# Antibody substitutions against a glutaredoxin domain-containing protein

The target is a glutaredoxin domain-containing protein from commelinids, or possibly one domain of it: MGAAALSIDGAEEAPEERVGRLIQENPAVIFSRRGCCMSHVMKRLLAAVGAHPAAIELEEADEEKAAAAAGGGGLPTLFVGGVAVGGLEGLVGLHLRDHLVPMLREAGALRS

The starting antibody Fv, numbered sequentially along each chain, is: VH: QVQLVQSGAEVKKPGSSVKVSCKASGYTYTSNIFSWVRQAPGQGLEWMGRINPYRGVTNYAQKFQGRVTITADKSTSTAYMELSSLRSEDTAVYYCARGLGWSPTPLGLAYWGQGTTVTVSS VL: QSVLTQPPSASGTPGQRVTISCSGSSSNDDGPFVNWYQQLPGTAPKLLIYDDDKRPRGVPDRFSGSKSGTSASLAISGLQSEDEADYYCAALDLPRLRLVFGGGIKLTVL

Structure prediction before any mutation:
Amino acid sequence: MGAAALSIDGAEEAPEERVGRLIQENPAVIFSRRGCCMSHVMKRLLAAVGAHPAAIELEEADEEKAAAAAGGGGLPTLFVGGVAVGGLEGLVGLHLRDHLVPMLREAGALRS
Amino acid sequence: QVQLVQSGAEVKKPGSSVKVSCKASGYTYTSNIFSWVRQAPGQGLEWMGRINPYRGVTNYAQKFQGRVTITADKSTSTAYMELSSLRSEDTAVYYCARGLGWSPTPLGLAYWGQGTTVTVSS
Amino acid sequence: QSVLTQPPSASGTPGQRVTISCSGSSSNDDGPFVNWYQQLPGTAPKLLIYDDDKRPRGVPDRFSGSKSGTSASLAISGLQSEDEADYYCAALDLPRLRLVFGGGIKLTVL
């Protein structure tokens, strides 16, 4: 039952609507371009504190639209509890200020 | 484009509970996260909490922790806020609100309901 | 834990530029999360500025936001009589993922 709740002929979720849904559905999510090594580093840091974000690689054709919906900044970008954290610098900054783990916990992104 | 329609005004006695509903309708380029904000007469805005209906995750202001319960029904695009152990100082207009659909934060509250007046008196 | 402080009132005359302030007790180095709301008498709040300095569609460009350190500002240029309202800042309390409103400021025109 893919998009089986269809009410509009041939309608598909726009890239910005899909990004918004993924942000809301996942306690933590990283959006990246294909082949992004920085997103790998971010995932490893998150794993070190017990978090396993959804990882979404964006298609080249949709990158600009999805990046705008994902915060308007560059990729990769991390969302925790619907809040844009930014890239590796933002993630590391949160961690160094001891805000990362509490934020992940509040969002439901940590294993109990 | 999106409309948030709240349930009608309520008069309650101290010690009771109130449950306010908020239904979203219309075309939605908006966040599905519902927030609740209240405003006592002559006072400022006070954020109460929010719910992310996809996982049922709630976040409440510290002041209301233990007294507020926010729920949502995704199938009807409706959120509910229940406040228990009511006191006279809970007399306020209660608003629901939703964020911009494309905002990176669901806390930019672009769409507001009309407000529900709750009066708590003996 | 975060507290947002706004002066209780401000005033200006038509055509002037007015700046409304909002001060926090903690740095918001974690991202652009300050929002501004206008509330006309008897109405629900209206979002004017989100993410520190972005305007939603339909908000005139004479409204602008900025943030520096623990302070945020809303500037209104070309002040008009219809700008008389209450103005609230709001910010995210990281790491608690909680929104905090300032106390509001009543802007009087004239």
């Amino acid at each position: 039952m893919g998009a089986a709740a269809l009410s509009i002929d041939g309608a598909e979720e726009a890239p910005e609507e899909r990004v918004g849904r993924l942000i809301q559905e996942n306690p933590a999510v990283i959006f990246s371009r294909r082949g992004c090594c920085m997103s790998h580093v971010m995932k490893r840091l998150l794993a070190a504190v017990g978090a396993h974000p959804a990882a979404i690689e964006l298609e080249e054709a949709d990158e600009e639209k999805a990046a705008a919906a994902a915060g308007g900044g560059g990729l990769p970008t991390l969302f925790v509890g619907g809040v844009a954290v930014g890239g590796l610098e933002g993630l590391v900054g949160l961690h160094l200020r001891d805000h990362l783990v509490p934020m992940l916990r509040e969002a439901g992104a940590l294993r109990s | 484009q999106v409309q948030l329609v709240q349930s009608g005004a309520e008069v309650k006695k101290p010690g009771s509970s109130v449950k306010v509903s908020c239904k979203a309708s219309g075309y939605t380029y908006t966040s599905n996260i519902f927030s609740w904000v209240r405003q006592a007469p002559g006072q400022g805005l006070e954020w109460m909490g929010r719910i992310n209906p996809y996982r049922g995750v709630t976040n409440y202001a510290q002041k209301f922790q233990g007294r507020v319960t926010i729920t949502a029904d995704k199938s009807t695009s409706t959120a509910y806020m229940e406040l228990s152990s009511l006191r006279s100082e809970d007399t306020a207009v209660y608003y629901c609100a939703r964020g911009l659909g494309w905002s990176p934060t669901p806390l930019g509250l672009a769409y507001w309901g009309q407000g529900t007046t709750v009066t708590v008196s003996s | 834990q975060s507290v947002l402080t706004q002066p209780p009132s401000a005033s200006g005359t038509p055509g002037q530029r007015v700046t409304i302030s909002c001060s926090g007790s903690s740095s918001n180095d974690d991202g652009p999360f300050v929002n501004w709301y206008q509330q006309l008498p008897g109405t629900a709040p209206k979002l004017l500025i989100y993410d520190d300095d972005k305007r939603p569609r339909g908000v005139p460009d004479r409204f602008s936001g900025s943030k520096s350190g623990t302070s945020a500002s809303l500037a209104i240029s070309g002040l008009q009589s219809e700008d008389e309202a209450d103005y609230y800042c709001a910010a995210l309390d990281l790491p608690r993922l909680r929104l905090v409103f300032g106390g509001g400021i009543k802007l009087t025109v004239l």

Every structure and outcome here is a computed view of the interface, not a laboratory measurement.

## The CDR-L3 loop

What happens when light P95I puts isoleucine into CDR-L3? Predicted affinity falls sharply, and the starting design is kept. Light Pro95 rests against target His99, whereas the mutant cannot be placed reliably on the target. Isoleucine branches right beside the backbone, a shape that may fit this loop poorly.

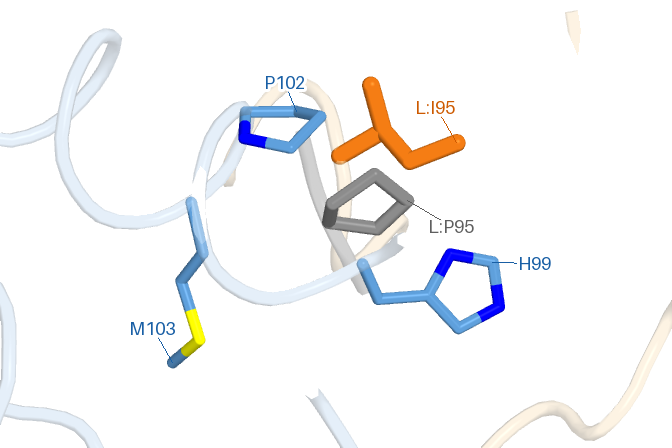
Light P95I, with the old side chain in gray, the new one in orange, and target His99, Pro102 and Met103 in blue. Each close-up shows one of several predicted models, with close polar atoms joined by dashes; some don't hold up in repeat predictions, and the text doesn't count them.

How does the same loop respond to an acid, light L97D? The substitution is computed to be strongly unfavorable and is dropped. Light Leu97 lies against target Met103, Glu106 and Ala107, and with aspartate no dependable binding arrangement emerges. A carboxylate would plausibly lose its surrounding water here while facing the like charge of target Glu106.

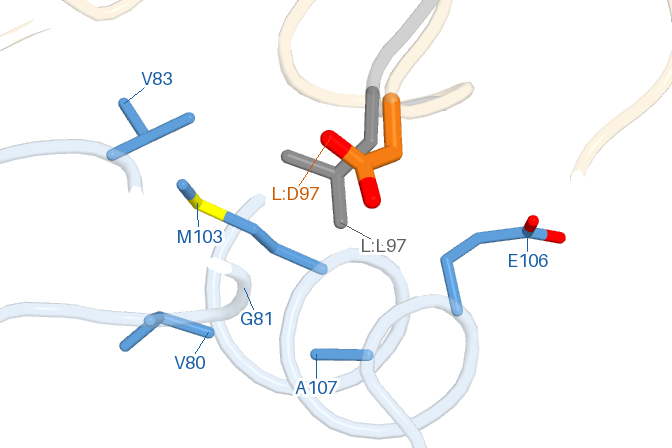
The light L97D mutant laid onto the earlier design's pose, with target Val80, Gly81, Val83, Met103, Glu106 and Ala107.

## The heavy chain near target Gln24 and Gly81

What does tyrosine do in CDR-H1, as heavy I33Y? Computed binding goes up, making this the best design so far. Heavy Ile33 only grazes target Gln24, but the tyrosine hydrogen-bonds to the backbone of target Gly81. Glycine leaves its backbone accessible, which probably suits a long side chain tipped with a hydroxyl.

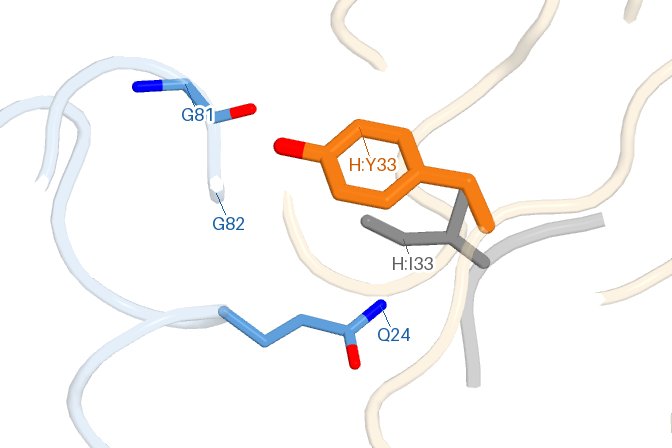
Heavy I33Y beside target Gln24, Gly81 and Gly82.

And a tyrosine next door, heavy N32Y? The predicted effect is positive, and the substitution is carried forward. Old and new residues both bond to target Gln24 through their own backbone, so the difference seems to lie with the neighbors. Heavy Thr30 gains a backbone hydrogen bond to target Gln24, and heavy Tyr33 settles against target Gly81 and Gly82, although heavy Tyr29 leaves target Glu17. The ring may help by reseating the loop.

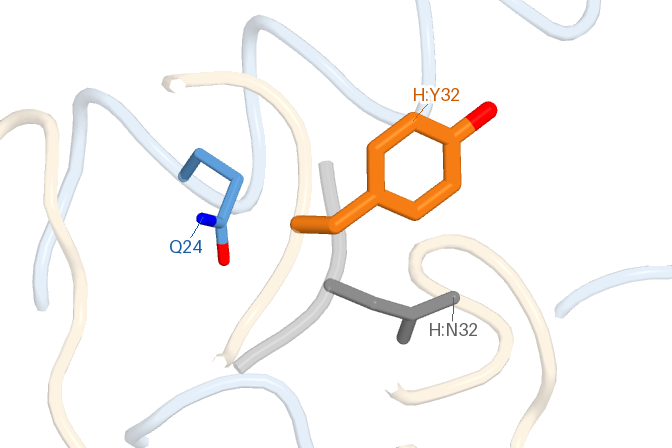
Heavy N32Y with target Gln24.

What follows when heavy R50Q trades arginine for glutamine in CDR-H2? It is predicted to be harmful, so arginine stays. Heavy Arg50 hydrogen-bonds to the backbone of target Gly81, while glutamine, probably too short, makes no lasting contact. Heavy Asn59 also loses its bond to the backbone of target Glu106. A new contact between light Leu94 and target Val83 apparently does not compensate.

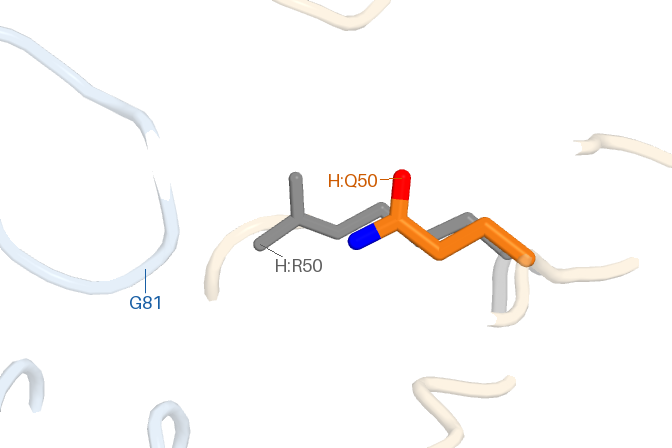
Heavy R50Q with target Gly81.

## CDR-L3 beside target His99

How does methionine fare in light P95M? Predicted affinity is about level with the best design so far, which keeps its proline. Methionine holds the contact with target His99 and adds target Pro102, but light Leu94 loses target Met103. The proline ring therefore seems dispensable, and the gain and loss may cancel.

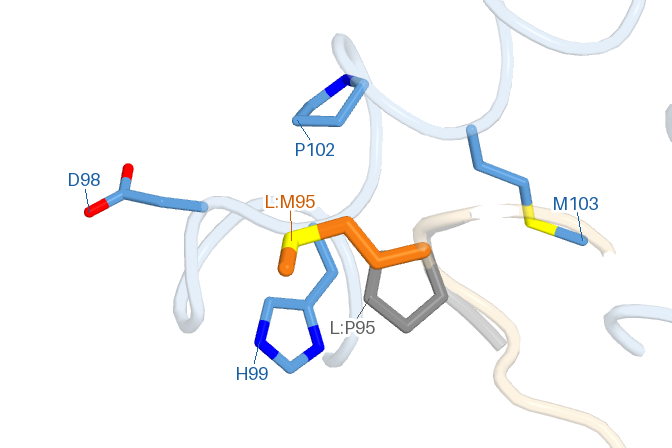
Light P95M near target Asp98, His99, Pro102 and Met103.

## The CDR-H3 loop

What if heavy W102P replaces a bulky tryptophan with proline? Predicted affinity rises, and this mutant becomes the best design so far. Tryptophan lies against target Glu16, whereas proline meets target Gly20, about a helical turn along. Light Leu94 also picks up target Val83. A compact ring may nestle where glycine leaves room on the helix, and it may stiffen CDR-H3 as well.

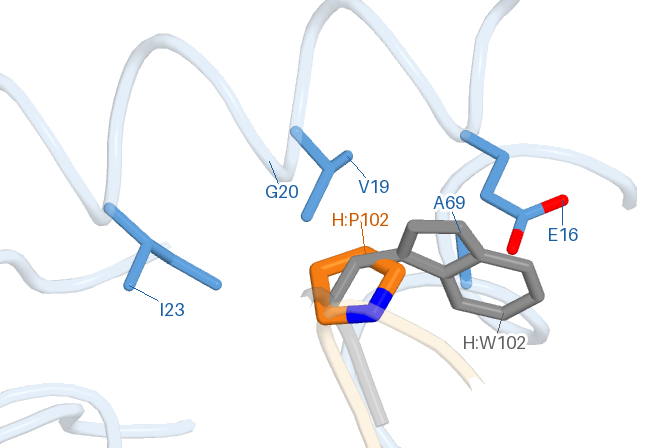
Heavy W102P with target Glu16, Val19, Gly20, Ile23 and Ala69.

What does a hydrophobic neighbor, heavy S103I, do? Computed binding hardly moves, and serine is retained. Isoleucine keeps serine's contacts with target Ala69 and Phe79 and extends to target Val19 and Ile23. Heavy Pro104 gains target Gly82, but heavy Pro102 comes away from target Gly20. Wider contact at one position may be paid for at the next.

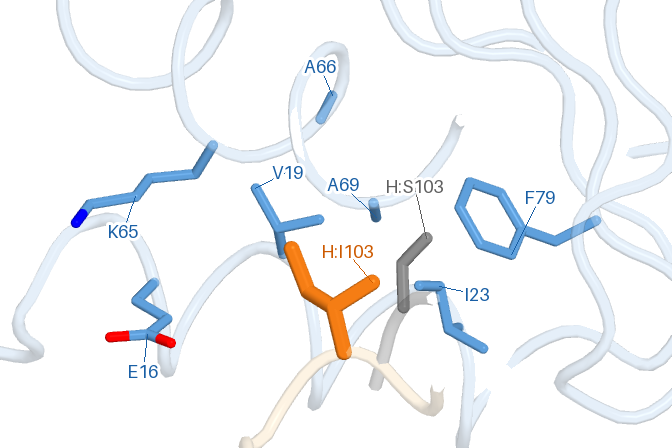
Heavy S103I among target Glu16, Val19, Ile23, Lys65, Ala66, Ala69 and Phe79.

## The light chain along the target's helical face

What comes of putting proline into CDR-L1 with light D30P? The predicted effect is neutral, and the substitution is not adopted. Light Asp30 forms a salt bridge with target Arg97, hydrogen-bonds to target His99 and touches target Leu94. Proline keeps none of this, and light Leu94 loses target Val83. The contacts do not explain the tolerance, though exposed polar pairs often contribute little because water competes for them.

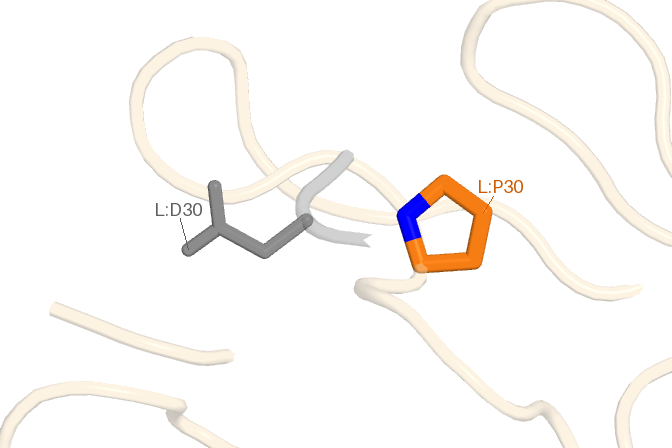
Light D30P, with the old binder laid onto the new pose and no target residue near enough to draw.

How does a larger hydrophobic residue fare in CDR-L3, as light L97W? Computed binding goes down steeply, so leucine remains. In the best design so far, light Leu97 touches target Val83, Met103, Glu106 and Ala107. Tryptophan gives up target Ala107 and spreads to target Val80 and Gly81, while light Pro95 gains target Pro102 and light Leu94 loses target Val83. The ring is probably too large to sit as leucine does.

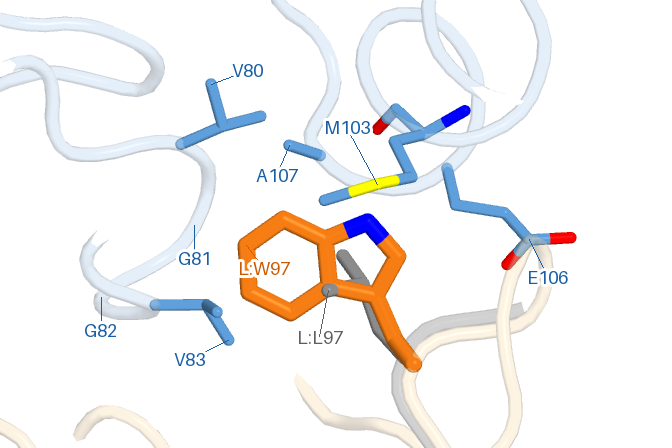
Light L97W among target Val80, Gly81, Gly82, Val83, Met103, Glu106 and Ala107.

What about an aromatic ring nearby, light P95Y? It is predicted to be harmless but no improvement, and proline is kept. Tyrosine leans on target His99 just as proline does. Since methionine is also tolerated, bulk is unlikely to be isoleucine's problem. Its branching is a better guess, although it was tested in an earlier design.

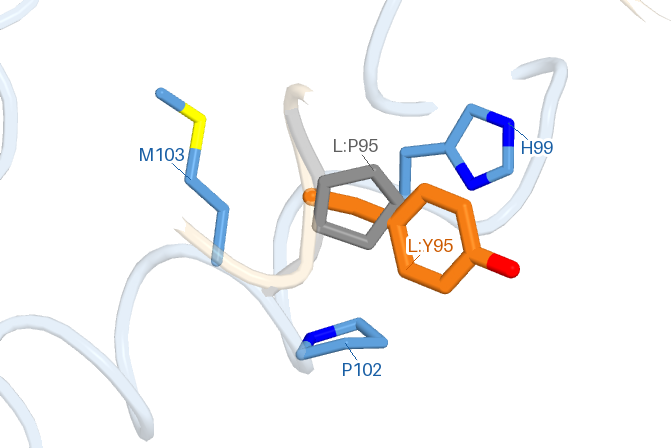
Light P95Y beside target His99, Pro102 and Met103.

What does a positive charge do, in light L97K? The predicted effect is strongly negative, and the mutant is set aside. Leucine's fit against target Val83, Met103, Glu106 and Ala107 gives way to an uncertain placement of the binder. Lysine could in principle pair with target Glu106, but the largely nonpolar surroundings seem to matter more.

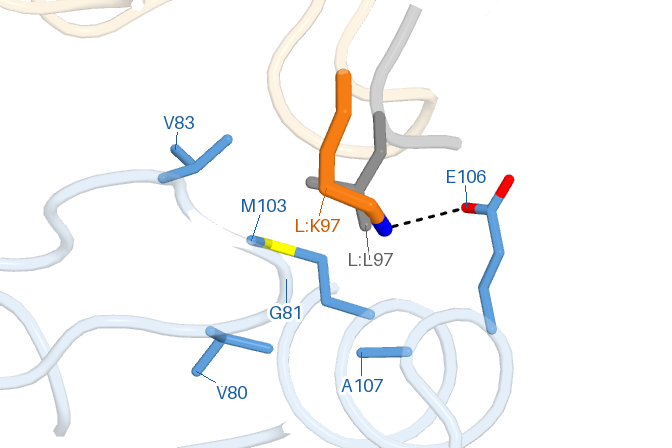
Light L97K with target Val80, Gly81, Val83, Met103, Glu106 and Ala107.

How does phenylalanine compare with leucine in light L94F? Predicted affinity is essentially unchanged, so the best design so far stands. Light Leu94 touches the target's Val83, Leu94 and Met103, and phenylalanine keeps all but Val83. Elsewhere, heavy Arg55 gains a hydrogen bond to the backbone of target Glu25. Either hydrophobic shape appears adequate at this CDR-L3 position.

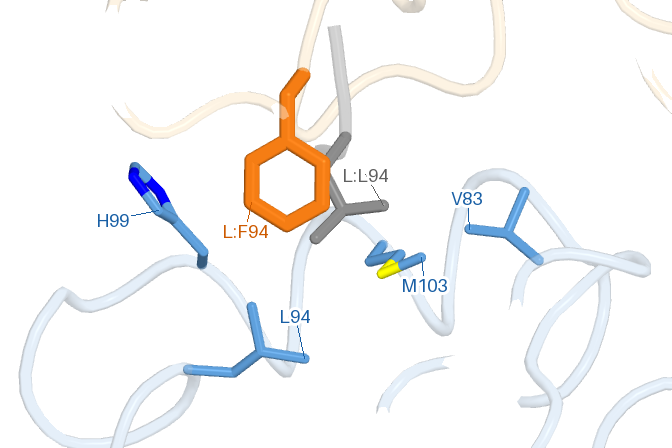
Light L94F near target Val83, Leu94, His99 and Met103.

What does light L97D do now that the heavy chain has changed? Again it is computed to be highly unfavorable and is discarded. Where leucine sits against target Val83, Met103, Glu106 and Ala107, aspartate yields no trustworthy complex. The heavy-chain gains evidently cannot cover for a charge in this patch.

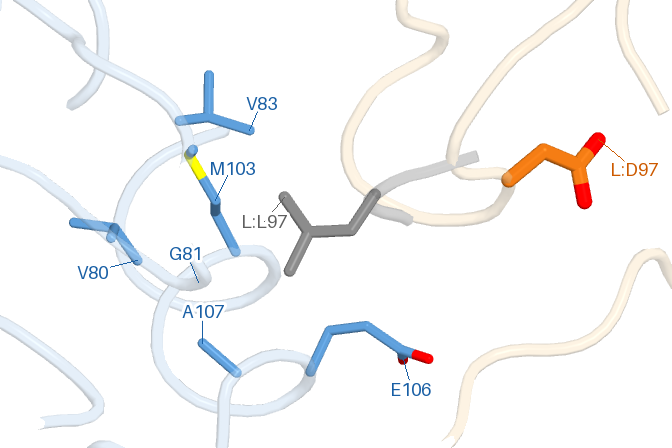
The light L97D mutant overlaid on the earlier design's pose, with target Val80, Gly81, Val83, Met103, Glu106 and Ala107.

## CDR-H3 and CDR-H2

What happens when heavy L100S makes a CDR-H3 residue small and polar? Computed binding holds steady, and leucine is left in place. Neither side chain makes persistent contact with the target, which probably accounts for the indifference.

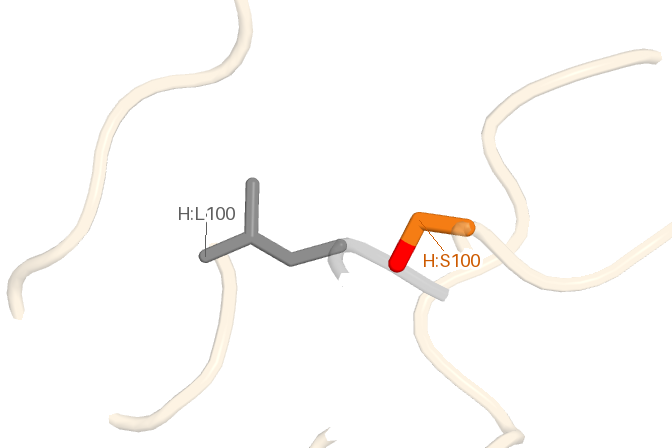
Heavy L100S, with no target residue close enough to be shown.

And serine in CDR-H2, as heavy R50S? Predicted affinity falls a long way, so arginine is retained. Heavy Arg50 bonds to the backbone of target Gly81, whereas the serine mutant has no well-defined position on the target. With glutamine also unfavorable, the site appears to depend on arginine's reach and hydrogen-bond donors.

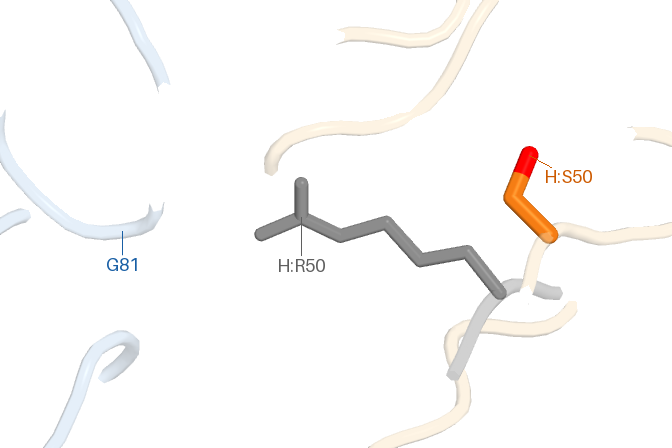
Heavy R50S beside target Gly81.

What does heavy V57Y do farther along that loop? It is computed to be favorable and is carried forward. Valine has no stable contact, while tyrosine hydrogen-bonds to the backbone of target Glu106 and Gly108 and lies against target Ala107 and Gly108. Heavy Thr28 and Ser31 also meet target Glu17, and heavy Tyr32 meets target Glu16, although light Leu94 loses target Val83. Backbone groups at a helix end often lack partners, and the hydroxyl plausibly supplies one.

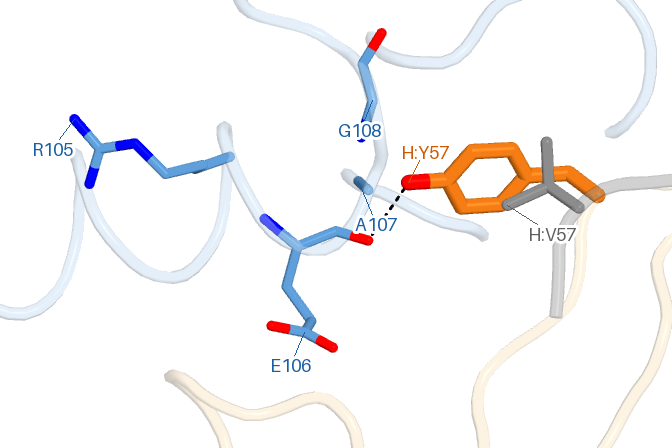
Heavy V57Y with target Arg105, Glu106, Ala107 and Gly108.

## The interface as a whole

The best design overall combines heavy N32Y, I33Y, V57Y and W102P with the unchanged light chain. Its predicted binding is far better than that of the start, and its interface is modelled with confidence.

Its sequence is: VH: QVQLVQSGAEVKKPGSSVKVSCKASGYTYTSYYFSWVRQAPGQGLEWMGRINPYRGYTNYAQKFQGRVTITADKSTSTAYMELSSLRSEDTAVYYCARGLGPSPTPLGLAYWGQGTTVTVSS VL: QSVLTQPPSASGTPGQRVTISCSGSSSNDDGPFVNWYQQLPGTAPKLLIYDDDKRPRGVPDRFSGSKSGTSASLAISGLQSEDEADYYCAALDLPRLRLVFGGGIKLTVL

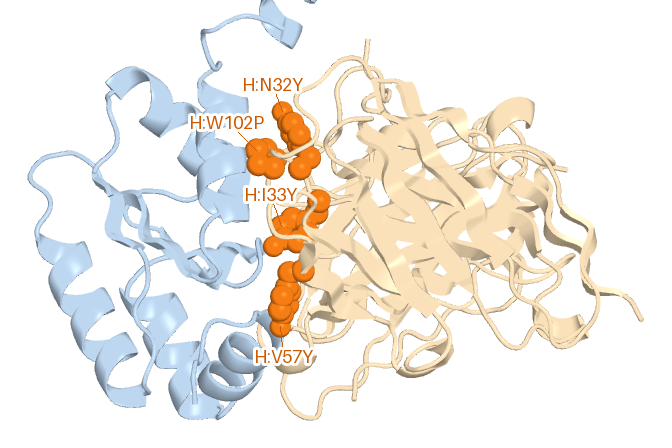
The whole final complex, with the target in pale blue, the binder in pale orange and the side chains that differ from the start as orange spheres.

What, then, does this target want from a binder? On the heavy chain, the predictions favor long side chains that hydrogen-bond to exposed target backbone. Heavy Tyr33 and Arg50 do so around target Gly81, and heavy Tyr57 at target Glu106 and Gly108. Against the target helix bearing Glu16 and Gly20, they favor compact heavy Pro102, along with heavy Tyr32, which bonds to target Glu16 in the final model.

On the light chain, the predictions favor a medium-sized hydrophobic residue, Leu97, against target Val83, Met103 and Ala107. Light positions 30 and 94 and heavy positions 100 and 103 accept the substitutions tried without predicted gain, and light 95 takes proline, methionine or tyrosine. The changes to avoid, by these predictions, are either charge or a bulky ring at light 97, isoleucine at light 95, and a shorter, neutral replacement for heavy Arg50.